# Fitting a helical minibinder to a thioredoxin-like domain

The site on this target posed a problem of mixed chemistry. Hydrophobic side chains from its helices, strands and loops lay close to acidic residues and to a glycine-rich loop that offered mostly backbone. A binder had to cover this surface while compensating for any polar groups it took out of water.

The target was a thioredoxin-like fold domain-containing protein from unclassified Candidatus Gracilibacteria, possibly a single domain of it. The binder was a three-helix minibinder of 63 residues. All structures and outcomes here came from computational predictions rather than measurements.

Target sequence: MKVKIYGEGAEAQELLDKVNNSLEDLGLSDFMEVEVTMDEELKNSLSISKTPALIIEEEAIDFRDTIFEGIVPSDEEVKSMFISIIGGGGESSGGCSSGSCGTCSTGCH

Starting binder: SDLILKARNYAKKKLIENGAEDLIDEVEDFIDSLINGGGLSPRRIVAIILIYVVFVIARKLNQ

In silico complex, binder last:
């Protein structure tokens, strides 16, 4: 399986670094390859209109999908996307992050 | 639907190839929960399946 970043320049490199860091933290770096590309066929087939764009590709099933485009998420957001996928067996379906603390209780300063 | 079926078959094949066929039932349950959860396009469901399979295999091989 391959992760592709459509784009160039500083924003594409920043996204590449964040994705690589997230995959290393999750122990996935040996199983997923990440690359930056400016392939026009990829852009046209997925109708990519903004850069950088994050694409998941699996050639074995002839699959490509754009996960997002036109943004560079924070390190936490990228990691949270992968964590939500791998933890998606249980609690992510609730989706109630406002119960996380700090605002539900007057215990904050 | 045909794309999700391809992804299911691919996931089972990858699990068997990596010696993780004992996880097939767990992965099938995850996929069913993902589909039944709703609100996701078929293409997004497939993307999630692909990443989940890689994670499960990586976790088995590391532990």
């Amino acid at each position: 399986m391959k992760v592709k970043i459509y784009g160039e320049g500083a924003e594409a490199q920043e996204l590449l670094d964040k994705v690589n860091n997230s995959l290393e933290d999750l122990g996935l770096s040996d199983f997923m390859e990440v690359e930056v590309t400016m392939d026009e066929e990829l852009k046209n087939s997925l109708s990519i209109s903004k850069t950088p764009a994050l694409i998941i590709e699996e050639e074995a099933i002839d699959f490509r999908d754009t996960i997002f485009e036109g943004i560079v998420p924070s390190d936490e957001e990228v990691k949270s996307m992968f964590i939500s996928i791998i933890g998606g067996g249980g609690e992510s379906s609730g989706g109630c992050s406002s119960g996380s603390c700090g605002t539900c209780s007057t215990g904050c300063h | 639907s045909d794309l999700i079926l391809k992804a299911r078959n691919y996931a089972k094949k990858k699990l068997i190839e990596n010696g993780a066929e004992d996880l097939i039932d767990e992965v099938e349950d995850f996929i069913d929960s993902l589909i039944n959860g709703g609100g996701l396009s078929p293409r997004r469901i497939v993307a999630i399946i692909l990443i989940y399979v890689v994670f499960v295999i990586a976790r088995k091989l590391n532990q």

Binder helix 3 ran across the site, from target F63 and D65, past target I85 and I86, to target F31. From helix 1, binder Y10 hydrogen-bonded to target E58. A script chose the mutations and applied each set to the running best, initially the starting binder. Residues below belong to the binder unless assigned to the target.

## Helix 3 and the hydrophobic centre

Mutant 1 combined G39R, A47L, I51M and F55Y and was predicted to improve binding, so it became the running best. A47 had reached only target F63, whereas leucine also reached target I56, I67 and I85. M51 gave up target I56, kept target F82 and I85, and added target M1, M32 and I86. R39 made no steady contact, and Y55 kept the same partners as F55. Fuller hydrophobic packing plausibly outweighed the loss of R44's salt bridge to target D65, although no mutation was tested alone.

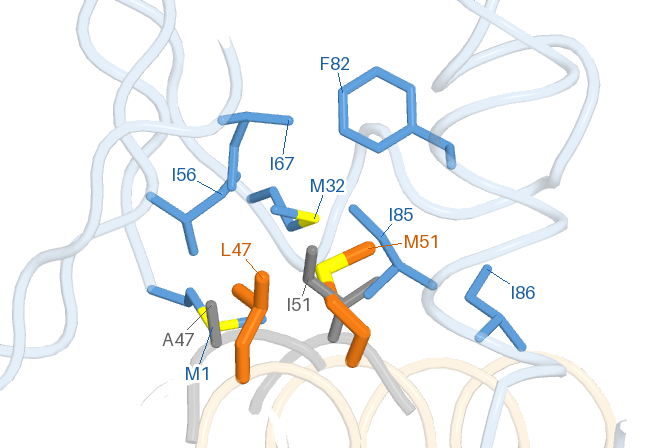
I51M and A47L near target M1, I56, I67 and I85, with old side chains gray, new ones orange and target residues blue. Only one of the repeated predictions is pictured each time, with dashes for its possible hydrogen bonds; the text counts only contacts that most of the models share.

Mutant 2 carried A7W, R43S, V46I and Y52L, and the predicted effect was strongly negative. The binder could not be placed reliably, so its new contacts were unknown. R43 and V46 had both rested on target F63, and R43 had paired with target D65. Serine could not supply that salt bridge, which was one possible cause among several.

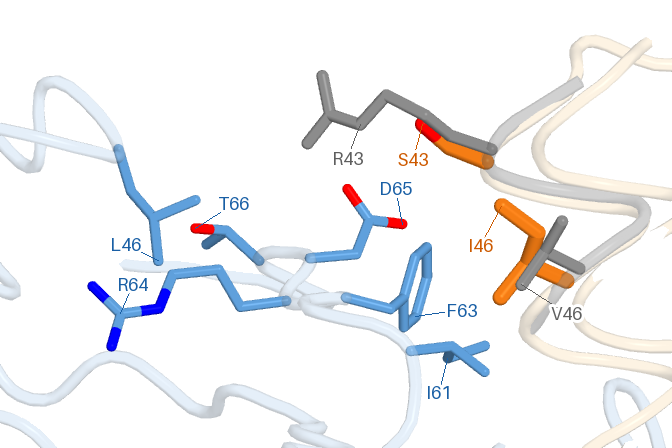
R43S and V46I, laid onto the earlier design's pose, near target I61, F63 and D65.

K6R, L34F, L47P and Y55H, in mutant 3, were predicted to impair binding severely. P47 retained only target F63 from leucine's partners, and H55 lost target L28. R6 still met target I61, and position 34 remained marginal. Proline lacks the backbone NH used in helical hydrogen bonds, so it may have distorted helix 3 as well as reducing the packing.

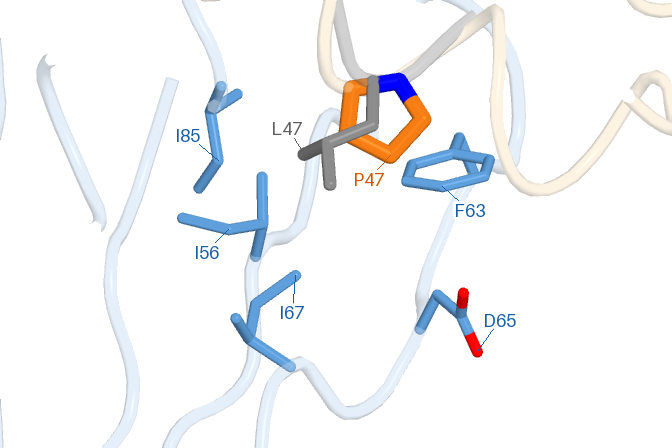
L47P beside target I56, F63, I67 and I85.

For mutant 4, L50P and Y52E, the predicted effect was large and negative. No dependable complex emerged. L50 had sat among target M1, E58, I61 and F63, while Y52 had only grazed target I86. A mid-helix proline at such a well-connected position seemed the likelier cause, though a charge near target I86 could have contributed.

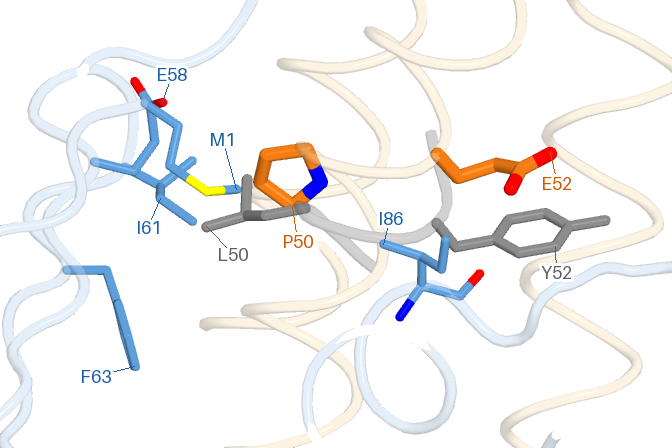
L50P and Y52E with target M1, E58, I61, F63 and I86.

Mutant 5 introduced K14E, L23E, L47A and M51I, which together were predicted to impair binding. A47 again touched only target F63, and I51 lost target M32 and I86 while regaining target I56. Positions 14 and 23 had no steady contacts either way. The salt bridge from R44 to target D65 returned but apparently did not compensate for the shorter side chains.

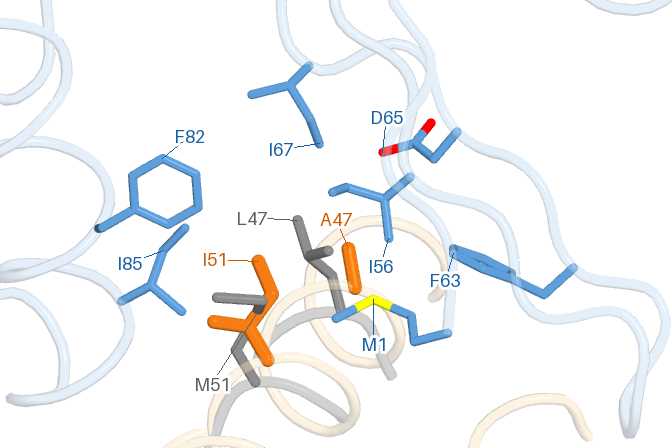
M51I and L47A among target I56, F63, F82 and I85.

## The polar rim and nearby packing

Mutant 6, with N36R and I48S, had a positive predicted effect and became the running best. I48 had lain against target I85 and G88, whereas serine hydrogen-bonded to the backbone of target I85. Position 36 made no steady contact before or after. This suggested that a small hydroxyl suited the backbone here, although an indirect contribution from R36 remained possible.

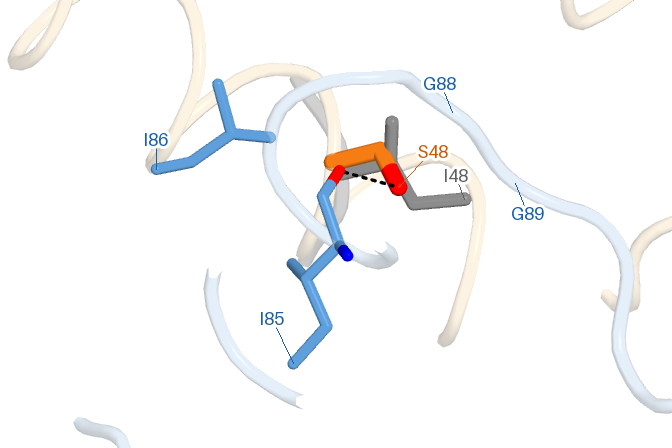
I48S next to target I85, I86, G88 and G89.

F30S and R43F made up mutant 7 and were predicted to impair binding. S30 lost the ring's contacts with target G87 and G88. F43 still lay against target F63, but it could reproduce neither arginine's salt bridge to target D65 nor its hydrogen bond to the backbone of target R64. Either mutation could have explained the decline.

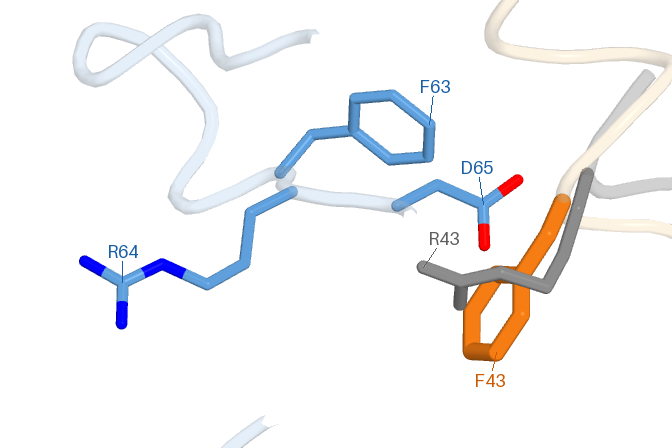
R43F beside target F63, R64 and D65.

Mutant 8 paired R44I with V46Y, and the predicted effect was sharply negative. Position 44 only brushed the target in either form. Y46 added target I61 to valine's contact with target F63, but L3 and K6 lost their contacts with target F63 and I61, respectively, and L40 left target G90. The larger ring may have displaced helix 1 from their shared patch.

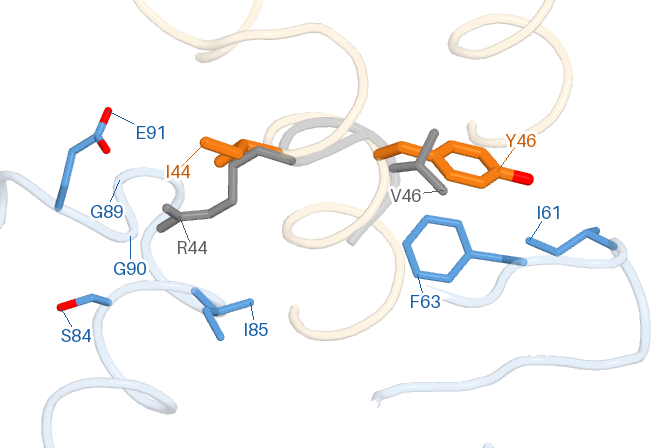
R44I and V46Y with target I61, F63, G90 and E91.

V54M and V56L, in mutant 9, left predicted binding essentially unchanged and were not carried forward. Both valine and methionine at position 54 made only glancing contacts around target M1, L28 and F31, and position 56 stayed out of steady contact. Y55 lost target L28 with no evident net cost.

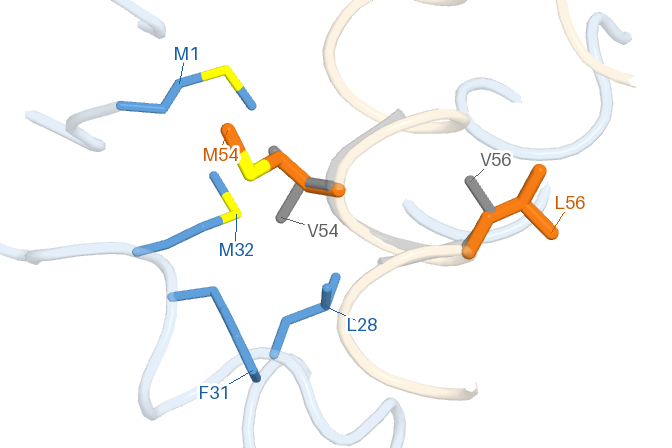
V54M and V56L with target M1, L28, F31 and M32.

Mutant 10 contained S41D and R43W and was predicted to impair binding. Tryptophan, like phenylalanine earlier, kept target F63 but lost the polar bonds to target R64 and D65. D41 gave up serine's faint contact with target E91, perhaps through charge repulsion. An aromatic ring again appeared to replace only part of what arginine did.

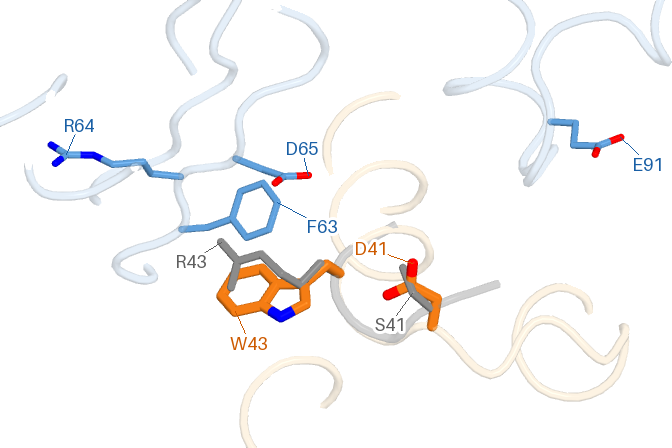
R43W and S41D near target F63, R64, D65 and E91.

Mutant 11 restored starting residues through R39G, L47A, S48I and M51I, with a strongly negative predicted effect. Positions 47 and 51 lost reach as in mutant 5, and I48 could not hydrogen-bond to target I85 through its side chain. Position 39 had no steady contact, but F30, L34 and L40 lost contacts with the target's glycine-rich stretch. These additional losses may explain why the decline was larger than in mutant 5.

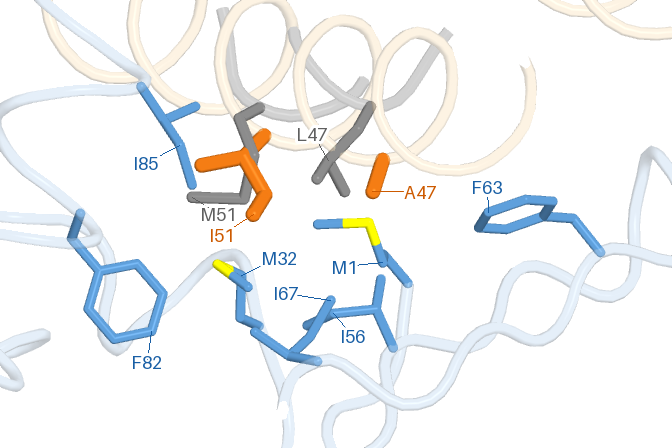
M51I and L47A with target M32, I56, F63, I67 and I85.

## The two ends of helix 3

R44E, V54M, Y55F and R59Q were predicted to improve binding in mutant 12, which became the running best. Q59 hydrogen-bonded to the backbone of target L26, where arginine had made no steady contact. M54 settled against target M1, and F55 kept target I86 but lost target L28. E44 came against target E91, a like-charge pairing that did not readily explain a gain. The new hydrogen bond was a plausible contributor, but the four effects could not be separated.

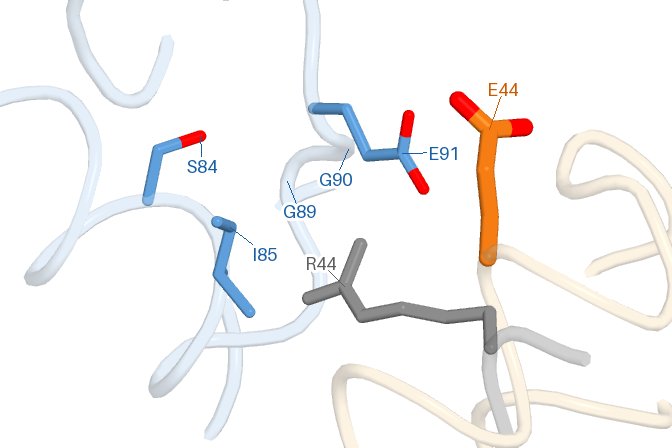
R44E near target I85, G89, G90 and E91.

The predicted effect of L5E, R39S, F55Y and L61K, in mutant 13, was negative. In the running best, R39 had come to hydrogen-bond with the backbone of target G88, and serine lost that bond. Y55 still met target I86, and position 5 had no steady contact. K61 stayed on target F31 but brought a charge to a hydrophobic ring. That mismatch or the missing bond may have been responsible.

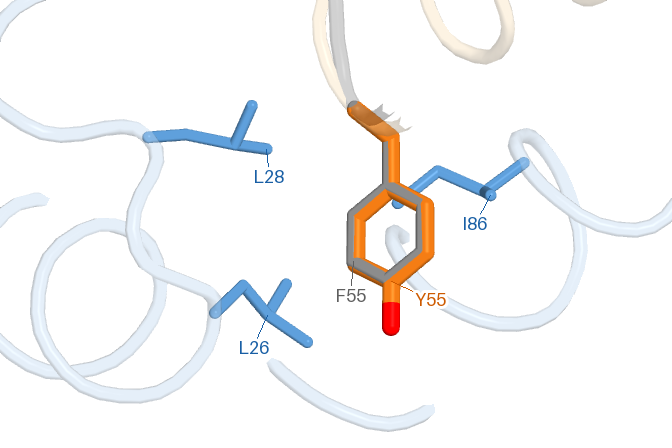
F55Y with target L26, L28 and I86.

Mutant 14 brought together L3Y, S48V, M54F and Q59E and was predicted to impair binding. V48 and E59 lost the hydrogen bonds to the backbone of target I85 and L26, and N62 lost its bond to target G27. Y3 only skimmed target F63, where leucine had packed. F54 added target F31 and M32, but L61 left target F31. The extra nonpolar contact seemed a poor exchange for the backbone bonds.

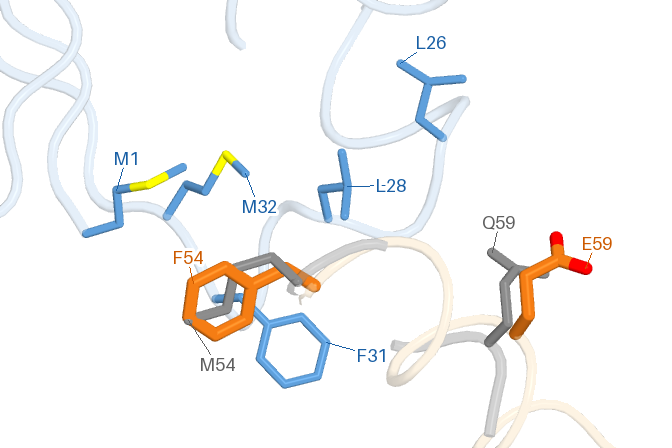
M54F and Q59E near target M1, L26, F31 and M32.

## The patch around target E58, I61 and F63

A7P and R43F gave mutant 15 a large negative predicted effect. F43 touched target F63 and D65 but made neither of arginine's polar bonds. P7 pressed more closely on target I61 than alanine had, while L3 lost target F63 and N62 lost its hydrogen bond. The decline exceeded that of mutant 7, which also carried R43F, so proline may have additionally disturbed helix 1.

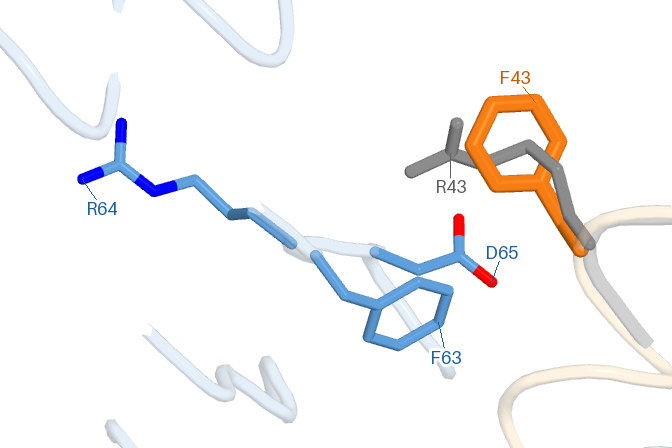
R43F with target F63, R64 and D65.

Mutant 16, R43V with L50R, was predicted to impair binding greatly. Its placement was too uncertain for contacts to be read. Valine could not maintain the salt bridge to target D65, and arginine put a charge where leucine had met target M1, I61 and F63. The nearby acid, target E58, was apparently not enough to rescue the combination.

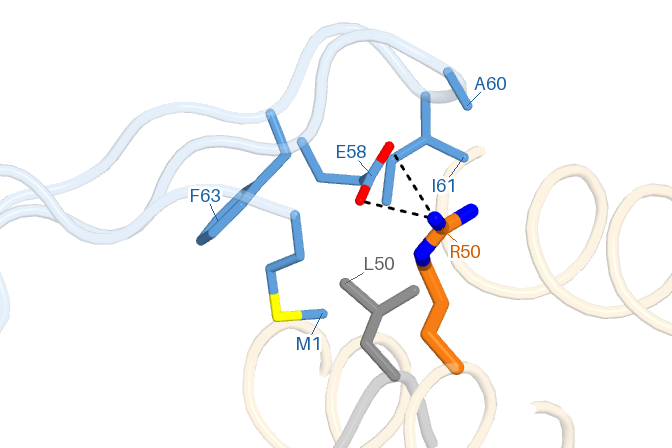
L50R among target M1, E58, I61 and F63.

With L3V, R39N, V46W and I57D, mutant 17 had a strongly negative predicted effect. It also yielded no trustworthy binding arrangement. Previously, L3 and V46 had shared target F63, R39 had bonded to target G88, and I57 had brushed target F31. Crowding by W46 would fit the earlier result with Y46, though aspartate could also have destabilized helix 3.

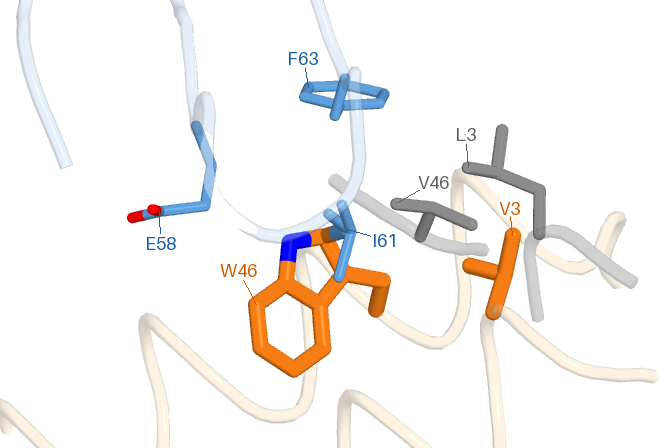
V46W and L3V near target E58, I61 and F63.

L3M, R39K, E44R and L50K were predicted to impair binding severely in mutant 18. K50 kept target M1 and E58 but lost target I61 and F63, and Y10 lost target E58 and I61, including its hydrogen bond. M3 and K39 fell out of steady contact, while R44 exchanged target E91 for glancing contacts. As in mutant 16, a positive charge at position 50 seemed ill suited to this largely nonpolar patch.

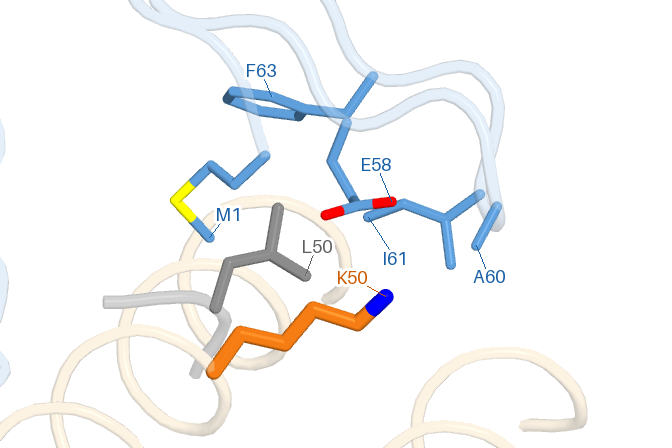
L50K beside target M1, E58, I61 and F63.

Mutant 19 carried K6W, A7V, L50M and M54V, and its predicted effect was negative. M50 retained all of leucine's partners, V54 added target F31, and F55 gained target L28. Contact with target I61 loosened at position 6 and tightened at position 7, while L3 lost target F63. A shift of helix 1 was possible, but the contacts gave no clear explanation.

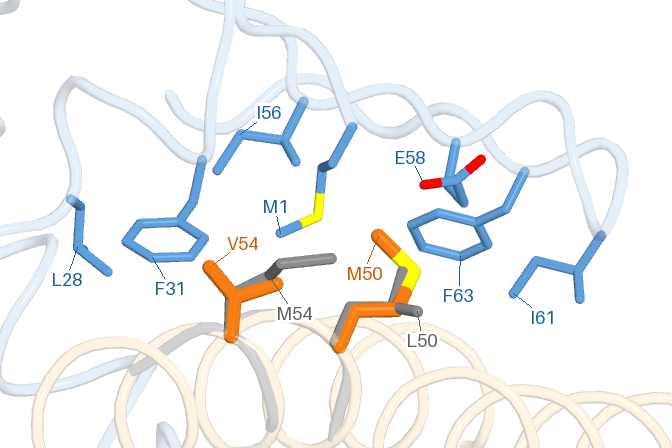
L50M and M54V with target M1, F31, E58, I61 and F63.

## The whole interface

Mutant 12 was the best design overall, with a confidently modelled interface and predicted binding far better than that of the start. It accumulated N36R, G39R, R44E, A47L, I48S, I51M, V54M and R59Q, while position 55 had returned to phenylalanine.

Final binder: SDLILKARNYAKKKLIENGAEDLIDEVEDFIDSLIRGGRLSPREIVLSILMYVMFVIAQKLNQ

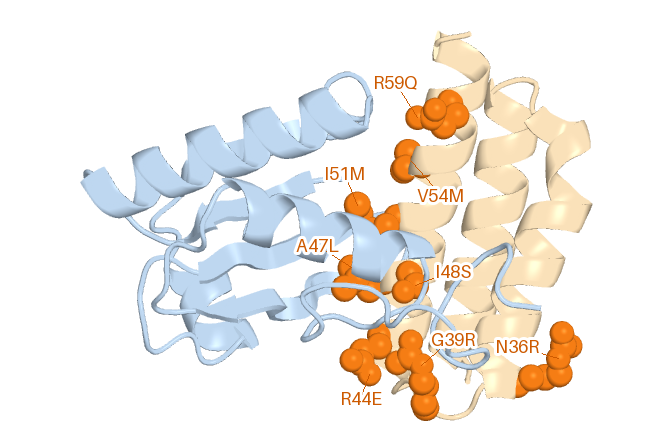
The final complex, with the target pale blue, the binder pale orange and side chains that differ from the start shown as orange spheres.

Every mutant changed several residues, so preferences at single positions remained inferences. The predictions favored a continuous hydrophobic face on helix 3. L47 spanned target I56, F63, I67 and I85, L50 covered target M1, I61 and F63, and M51 reached from target M32 to target I86. Nonpolar F55, A58 and L61 continued this face over target I86 and F31. Alongside it, a compact V46 left room for L3 and K6 to meet target F63 and I61, and Y10 bonded to target E58. The choices between valine and methionine at position 54, and between phenylalanine and tyrosine at 55, were not settled.

Around that face, the predictions favored polar side chains with specific partners. R43 combined packing, a backbone hydrogen bond and a salt bridge to target D65, and every mutant that replaced it fared worse. The best design also hydrogen-bonded to the target backbone through a small serine at position 48 and the longer R39 and Q59. The predictions disfavored designs with proline within helix 1 or 3, a positive charge at 50, a large aromatic ring at 46, shorter side chains at 47 and 51, or a hydrophobic replacement for S48.